# Shaping an antibody interface against a bacterial N-acetyltransferase

How does an antibody grip a surface where greasy and polar groups lie side by side? On this bacterial N-acetyltransferase, strands mix isoleucine and methionine with threonine and charged residues, while nearby loops and a helix add proline rings. A binder has to cover the nonpolar groups without stranding polar ones away from water.

Target sequence: MRMRKPPPLTSDSMSNPSSGHPVVLNEDKRRFEANVDGSLAVAEFIKTKDKLILTHTEVPPALSGKGIASLLAKTALQYARSSGLRVMPLCPFMAGYMARHPEWESLLVPGINVA

Starting antibody Fv: VH: EVQLVESGGGLVQPGGSLRLSCAASGFTADVTIDNWVRQAPGKGLEWVGDIIAFEGMGTTHYAESVKGRFTISRDDSKNSLYLQMNSLKTEDTAVYYCARTGIYEESGVLSPIKDAPWGQGTTVTVSS VL: DIVMTQTPLSLSVTPGQPASISCKSSQSLSNGDGPAQLNWVLQKPGQSPQRLIYEVSKRASGVPDRFSGSGSGTDFTLKISRVEAEDVGVYYCMQRFGFRTFGQGTKLEIK

The predicted pose of the binder on its target:
Amino acid sequence: MRMRKPPPLTSDSMSNPSSGHPVVLNEDKRRFEANVDGSLAVAEFIKTKDKLILTHTEVPPALSGKGIASLLAKTALQYARSSGLRVMPLCPFMAGYMARHPEWESLLVPGINVA
Amino acid sequence: EVQLVESGGGLVQPGGSLRLSCAASGFTADVTIDNWVRQAPGKGLEWVGDIIAFEGMGTTHYAESVKGRFTISRDDSKNSLYLQMNSLKTEDTAVYYCARTGIYEESGVLSPIKDAPWGQGTTVTVSS
Amino acid sequence: DIVMTQTPLSLSVTPGQPASISCKSSQSLSNGDGPAQLNWVLQKPGQSPQRLIYEVSKRASGVPDRFSGSGSGTDFTLKISRVEAEDVGVYYCMQRFGFRTFGQGTKLEIK
Repeated sequence: MRMRKPPPLTSDSMSNPSSGHPVVLNEDKRRFEANVDGSLAVAEFIKTKDKLILTHTEVPPALSGKGIASLLAKTALQYARSSGLRVMPLCPFMAGYMARHPEWESLLVPGINVA
Repeated sequence: EVQLVESGGGLVQPGGSLRLSCAASGFTADVTIDNWVRQAPGKGLEWVGDIIAFEGMGTTHYAESVKGRFTISRDDSKNSLYLQMNSLKTEDTAVYYCARTGIYEESGVLSPIKDAPWGQGTTVTVSS
Repeated sequence: DIVMTQTPLSLSVTPGQPASISCKSSQSLSNGDGPAQLNWVLQKPGQSPQRLIYEVSKRASGVPDRFSGSGSGTDFTLKISRVEAEDVGVYYCMQRFGFRTFGQGTKLEIK
């Protein structure tokens, strides 16, 4: 099965209707980005041939409480699933997100326990 | 057992260079978040920077006070973390610790992502 | 940069009495959906720092249950229910929300 081409590096490529804010995959900077009213929230990663390693998640204080970090997490996990990648959540937020959302458990790199 | 051992400290003149090493053992994951933290004499703990690396790919971040002068790197074949310190200043005088966040075996059980116990540190003295 | 402010900076306690250390951050340490990224670290005299508490309230392996952490938003507390002689040292809070910064430290001594 051929994997889909990654979305372009534009602001409209990974919209999530539940938040109303698009998430953009920035391959050059190895991060997902949500630009909300000029403030940038990010979820950084290392991507290998078979893994998405989630390394850092940061939401500026101005965007706190708007569900933006969860939007970044969901988008990253959807990307991993559609790309055939297993997930290693080294970022404490991402590890906690996966622990609270067991529907993503099957994506974990074998042997990792986030609970 | 999980261990981090720092080495390479010493006496150096201002403007000089020094390379610190941190040997890691007992870890089970290929990817970790490795940090350098320092403590000046009689002072508190100060973060220096980190590296997140896997098979030659990685991201580094630095405290503003060391940016442009310090470089963090890893050699996975030696399970070692390095801090290259250039253009050293007297205010860089400190005990330097490495710290690691990762997945490791603890009492026979794989743990979720946790900080490892700290090493003993290595002392850097920058003095004319 | 996220500034971490500890109070008190020094604390003298009779053995068996409780101790409480406050840590205040210059901004929230949570992305809204998970636990705040606030840790506590102890440095005993002549030793390297050791982990005590992570994610506000979770004890590291081997840490006695007389140590407890609490708090939310920007206000966090470490409590020791009954201070013992081996608890002497300097206690640091550390945020992991935006890289890392440490509080100034609180020196705990026995009266």

Every gain, loss and unchanged result here is a computed estimate rather than a measurement, as is every structure. Residues are numbered sequentially along each chain, without an antibody numbering scheme, and binder residues are marked heavy or light. Each candidate is built on and compared with the best design so far, the baseline.

## 1. Heavy Pro112His

Q: Is heavy Pro112His a predicted upgrade?

A: No, more of a sidegrade, so the baseline stays. This CDR-H3 proline only grazes target Asn113 and Val114, and histidine grazes just Asn113. Neither ring seems to engage the target enough to matter.

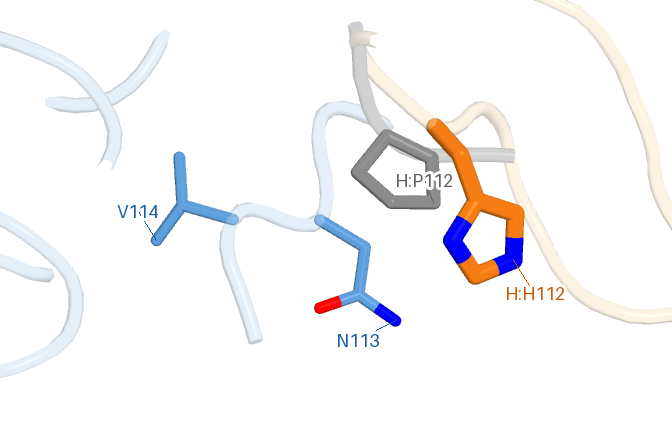
Heavy Pro112His beside target Asn113 and Val114, with the old side chain gray, the new one orange and target residues blue. Only one of the repeated predictions is pictured each time, with dashes for its possible hydrogen bonds; the text follows the consensus of the predictions, so the two can differ.

## 2. Light Gly98Glu

Q: What should light Gly98Glu do to complex formation?

A: It is predicted to leave it about the same, and is set aside. Glycine in CDR-L3 has no stable contact, while glutamate brings its negative charge near target Glu58. Elsewhere, light Asp33 settles against target Arg100, which may offset the repulsion.

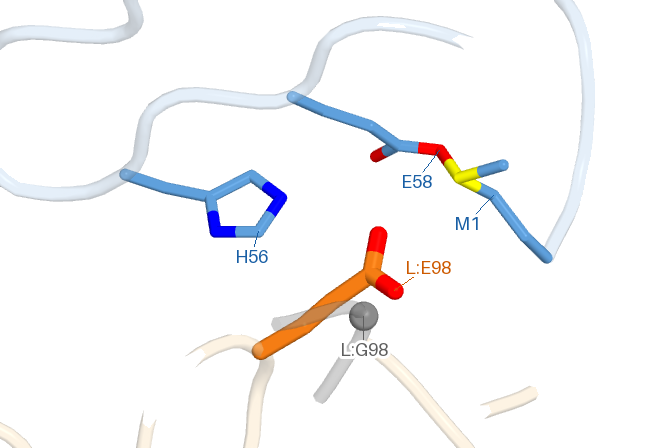
Light Gly98Glu with target Met1, His56 and Glu58.

## 3. Light Gln37Phe

Q: Is the modelled effect of light Gln37Phe on affinity enhancing, neutral or detrimental?

A: Enhancing, and this becomes the baseline. Both CDR-L1 side chains rest on target Pro92, but an aromatic face probably suits the proline ring better than an amide does. The pose also shifts: heavy Leu110 now meets target Val109 and Ile112 and forms a backbone-to-backbone hydrogen bond with target Pro110.

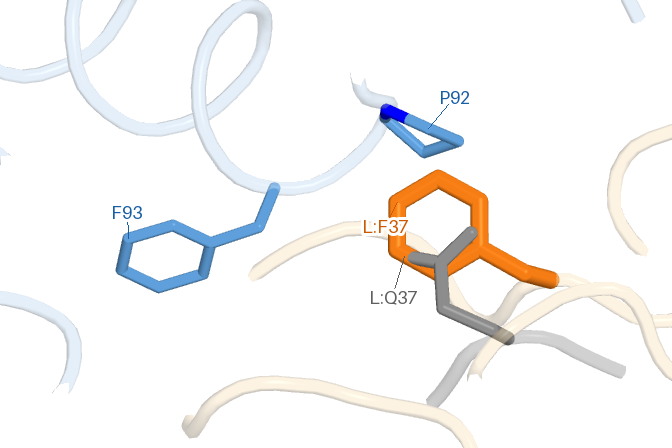
Light Gln37Phe with target Pro92 and Phe93.

## 4. Heavy Thr101Gly

Q: Would you expect heavy Thr101Gly to improve on the baseline?

A: No, it is predicted to be roughly equal, and threonine stays. Removing this CDR-H3 side chain gives up only faint contact with target Val114 and Ala115. Heavy Leu110 loses its backbone hydrogen bond while heavy Phe54 reaches target Lys51, possibly an even trade.

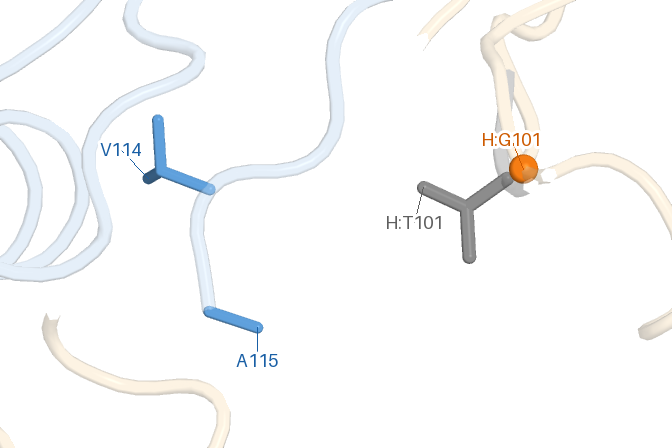
Heavy Thr101Gly with target Val114 and Ala115.

## 5. Light Phe37Leu/Asn39Ser

Q: Is light Phe37Leu/Asn39Ser an upgrade?

A: No, a large predicted downgrade, and both swaps are dropped. In the baseline, these CDR-L1 residues respectively cover target Pro92 and brush Ala115. The candidate cannot be placed reliably on the target, so its contacts are unknown. Losing the aromatic ring is a plausible cause, but the serine could also contribute.

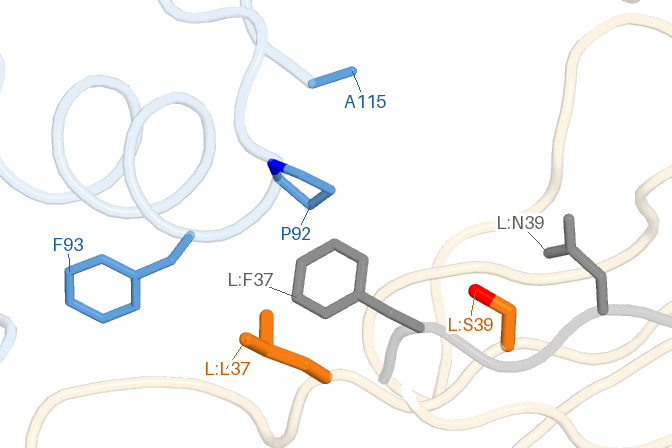
Light Phe37Leu/Asn39Ser with target Pro92, Phe93 and Ala115.

## 6. Heavy Phe54Tyr

Q: How should heavy Phe54Tyr affect complex formation?

A: Complex formation is predicted to be favoured, and tyrosine joins the baseline. Either CDR-H2 ring lies against target Thr48 and Ile53. Light Phe97 gains contact with target Pro92, while heavy Ile103 leaves target Ile112. The hydroxyl may suit this partly polar patch, though no new hydrogen bond explains the gain.

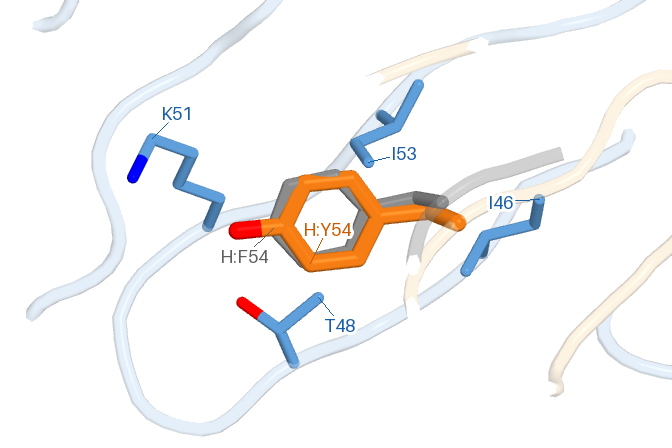
Heavy Phe54Tyr with target Ile46, Thr48, Lys51 and Ile53.

## 7. Heavy Tyr54Lys/light Pro35Phe

Q: How would you classify heavy Tyr54Lys/light Pro35Phe: enhancing, neutral or detrimental?

A: Strongly detrimental to predicted affinity, so the baseline holds. Lysine keeps target Thr48 but loses Ile53. The salt bridge from heavy Glu105 to target Lys51 disappears, as does contact between heavy Thr59 and target Thr55.

In CDR-L1, phenylalanine reaches target Ala99 where proline had no lasting partner, and light Glu55 and Arg96 engage target Ala115. These gains evidently fall short. A positive charge replacing a ring near target Lys51 may be costly, but neither swap is tested alone.

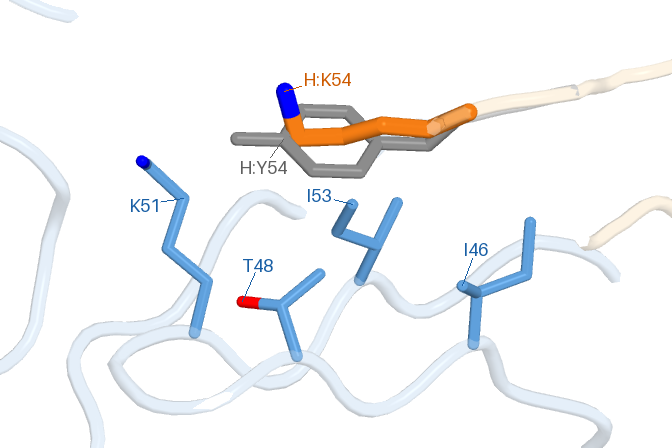
Heavy Tyr54Lys with target Ile46, Thr48, Lys51 and Ile53.

## 8. Heavy Glu105Met/light Phe37Trp

Q: Could you tell me whether heavy Glu105Met/light Phe37Trp is predicted to improve on the baseline?

A: No, a step backward, and neither swap is kept. Uncharged methionine in CDR-H3 forfeits the salt bridge to target Lys51 and finds no steady replacement. Tryptophan still covers target Pro92. The lost charge pair is the visible suspect, although the larger ring may share the blame.

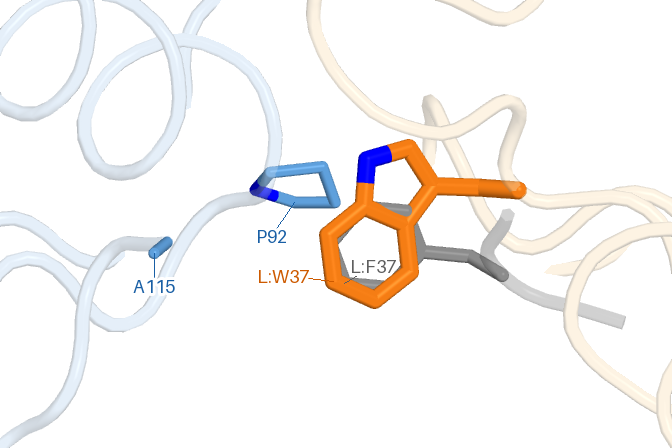
Light Phe37Trp with target Pro92 and Ala115.

## 9. Heavy Ile52His

Q: Is heavy Ile52His an upgrade?

A: No, a large predicted downgrade, so isoleucine stays. Histidine in CDR-H2 still meets target Thr55, but the pose moves. Heavy Val31, Ile33 and Ile103 gain nonpolar contacts, while heavy Thr59 leaves target Thr55, heavy His61 leaves target His56, and the salt bridge to target Lys51 breaks. A flat, polar ring apparently cannot seat the loop as branched isoleucine does.

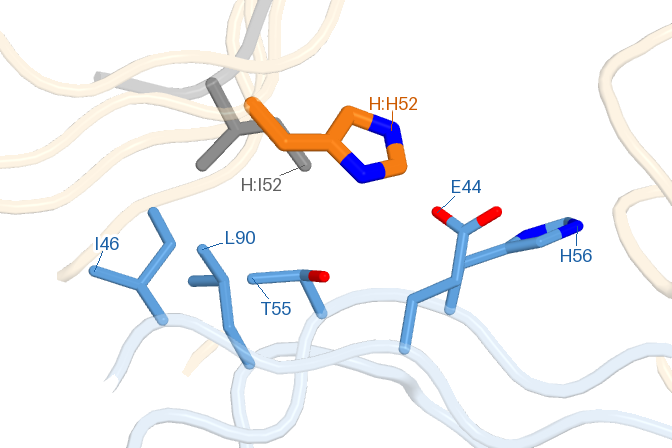
Heavy Ile52His with target Glu44, Ile46, Thr55, His56 and Leu90.

## 10. Heavy Val109Gln

Q: What do you predict for complex formation with heavy Val109Gln?

A: It is predicted to be essentially unaffected, and valine is retained. This CDR-H3 residue skims target Pro110 and Gly111, and glutamine skims only Pro110. Light Asn31 also loses contact with target Phe93. Such a peripheral position can probably leave an amide in water at little cost.

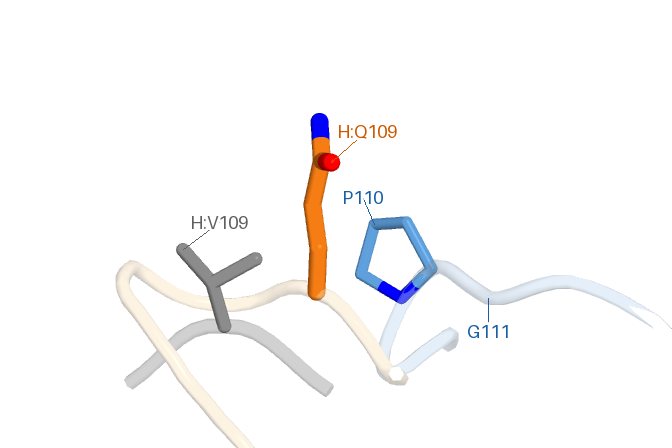
Heavy Val109Gln with target Pro110 and Gly111.

## 11. Heavy Tyr54Gln

Q: Is heavy Tyr54Gln enhancing, neutral or detrimental for computed affinity?

A: Detrimental, and tyrosine stays. Its packing against target Thr48 and Ile53 gives way to glancing contact with Ile46 and Thr48. Heavy Gly58 loses a backbone hydrogen bond to target Arg30, and heavy Thr59 leaves target Thr55. Polarity without a broad ring seems insufficient here.

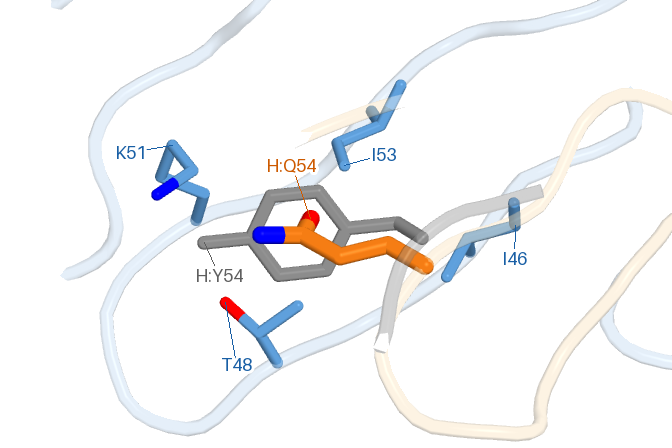
Heavy Tyr54Gln with target Ile46, Thr48, Lys51 and Ile53.

## 12. Heavy Gly108Phe

Q: Would you say heavy Gly108Phe improves on the baseline?

A: No, it is a predicted step backward and is discarded. Glycine in CDR-H3 lightly touches target Val109 and Pro110, whereas phenylalanine presses against Leu90 and Ile112 in a shifted pose. Heavy Val31 gains target Leu90 and heavy Tyr54 hydrogen-bonds to target Lys51, but heavy Leu110 loses target Met88 and Val109. The added bulk may displace packing worth more than it supplies.

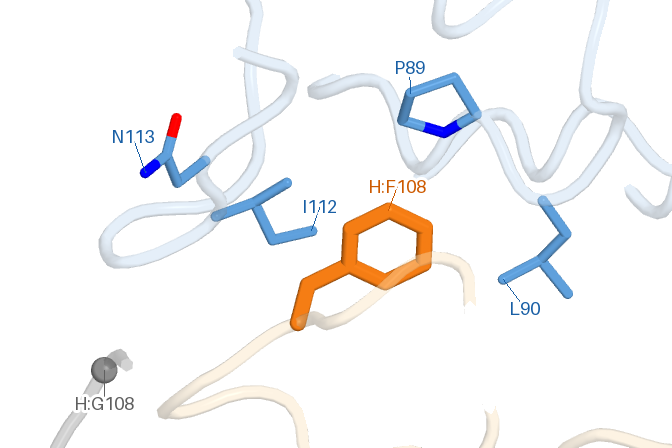
Heavy Gly108Phe with target Pro89, Leu90, Ile112 and Asn113, the old binder laid onto the new pose.

## 13. Light Phe37Tyr

Q: Is light Phe37Tyr an upgrade?

A: Yes, a predicted upgrade, and the new baseline. The ring remains on target Pro92, while heavy Thr59 switches from packing against target Thr55 to hydrogen-bonding with it. Tyrosine preserves the aromatic face and adds a polar tip, but the contacts show no direct role for that hydroxyl.

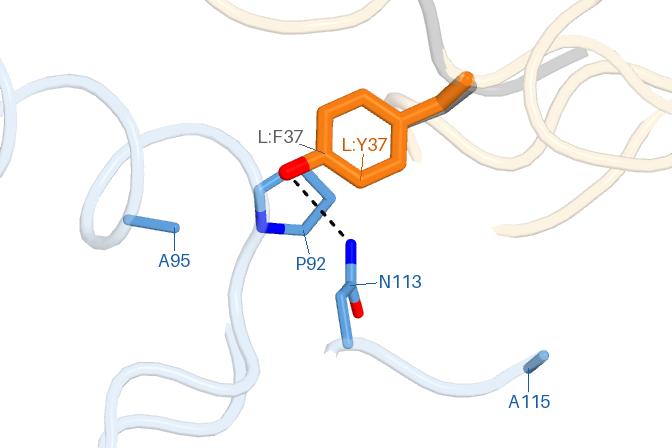
Light Phe37Tyr with target Pro92, Ala95, Asn113 and Ala115.

## 14. Heavy Leu110Phe/light Phe99Leu

Q: What should heavy Leu110Phe/light Phe99Leu do to complex formation?

A: Complex formation is predicted to be favoured, and both swaps are carried forward. Phenylalanine in CDR-H3 keeps target Met88, Val109 and the backbone hydrogen bond to Pro110, and extends to Lys51 and Ile112. In CDR-L3, the smaller leucine maintains contact with target His56.

Heavy Tyr54 gains target Lys51 and heavy Glu55 gains target Thr48. Meanwhile, heavy Thr59 reverts to packing, and heavy Thr101 and Ile103 release the target's tail. Broader coverage by the new ring could explain the gain, but the result belongs to the pair.

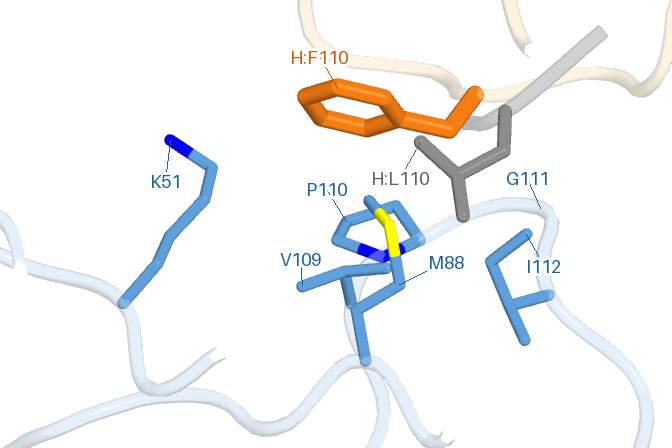
Heavy Leu110Phe with target Lys51, Met88, Val109, Pro110, Gly111 and Ile112.

## 15. Heavy Gly108Val/light Arg96Tyr

Q: For modelled affinity, is heavy Gly108Val/light Arg96Tyr enhancing, neutral or detrimental?

A: Strongly detrimental, so the baseline stands. Valine trades glycine's faint contact with target Pro110 for one with Ile112. In CDR-L3, arginine and tyrosine alike only brush target Pro92. Heavy Glu55 loses target Thr48, but these small changes do not explain so large a drop. Glycine's backbone freedom may matter, as may the arginine.

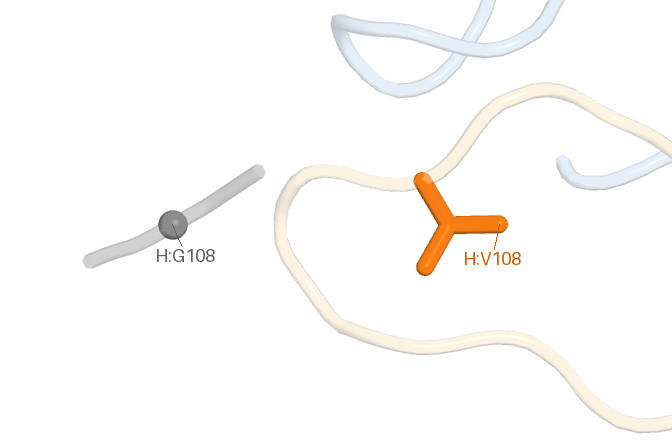
Heavy Gly108Val, the old binder laid onto the new pose, with no target residue close enough to draw.

## 16. Heavy Ala53Val/Gly58Tyr

Q: Would you kindly tell me whether heavy Ala53Val/Gly58Tyr is a predicted improvement?

A: No, a step backward, and it is not adopted. Both original CDR-H2 residues graze target Ile46. Valine has no stable contact, while the tyrosine's backbone hydrogen-bonds to target Arg30. Heavy Ile103 also gains target Val114, and light Asn31 bonds to the backbone of target Phe93. These contacts leave the loss unexplained, although larger residues might strain the loop.

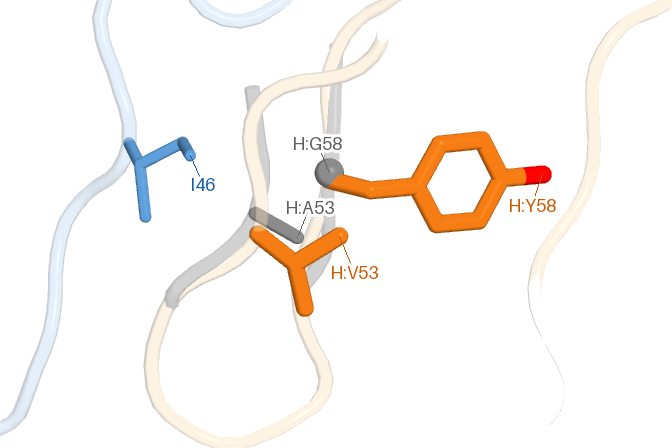
Heavy Ala53Val/Gly58Tyr with target Ile46.

## What this target wants

The best design is candidate 14, carrying heavy Phe54Tyr/Leu110Phe and light Gln37Tyr/Phe99Leu. It is predicted to be far better than the start, and its interface is modelled with confidence.

Final sequence: VH: EVQLVESGGGLVQPGGSLRLSCAASGFTADVTIDNWVRQAPGKGLEWVGDIIAYEGMGTTHYAESVKGRFTISRDDSKNSLYLQMNSLKTEDTAVYYCARTGIYEESGVFSPIKDAPWGQGTTVTVSS VL: DIVMTQTPLSLSVTPGQPASISCKSSQSLSNGDGPAYLNWVLQKPGQSPQRLIYEVSKRASGVPDRFSGSGSGTDFTLKISRVEAEDVGVYYCMQRFGLRTFGQGTKLEIK

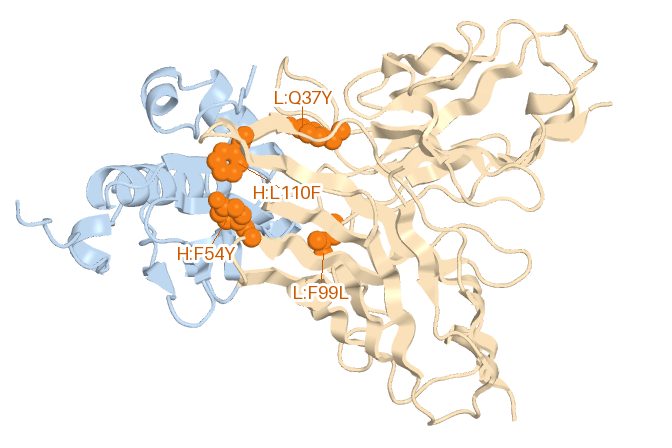
The final complex, with the target pale blue, the binder pale orange and side chains that differ from the start as orange spheres.

The predictions favour aromatic rings at light 37, over target Pro92, and at heavy 54, across target Thr48, Lys51 and Ile53. Tyrosine outranks phenylalanine at both. They also favour phenylalanine at heavy 110, against target Met88, Val109 and Ile112, when paired with leucine at light 99 on target His56.

Around these, they support keeping branched, nonpolar heavy Ile52 on target Thr55 and glycine at heavy 108. The case for heavy Glu105 is weaker, since it is never changed alone and its salt bridge is not among the final design's main contacts.

They disfavour flexible polar residues at heavy 54, histidine at heavy 52, and extra bulk at heavy 108 or at heavy 53 and 58 together. Swaps at the lightly engaged heavy 101, 109 and 112 offer little, and new contacts are no guarantee of a gain, especially when existing ones are displaced.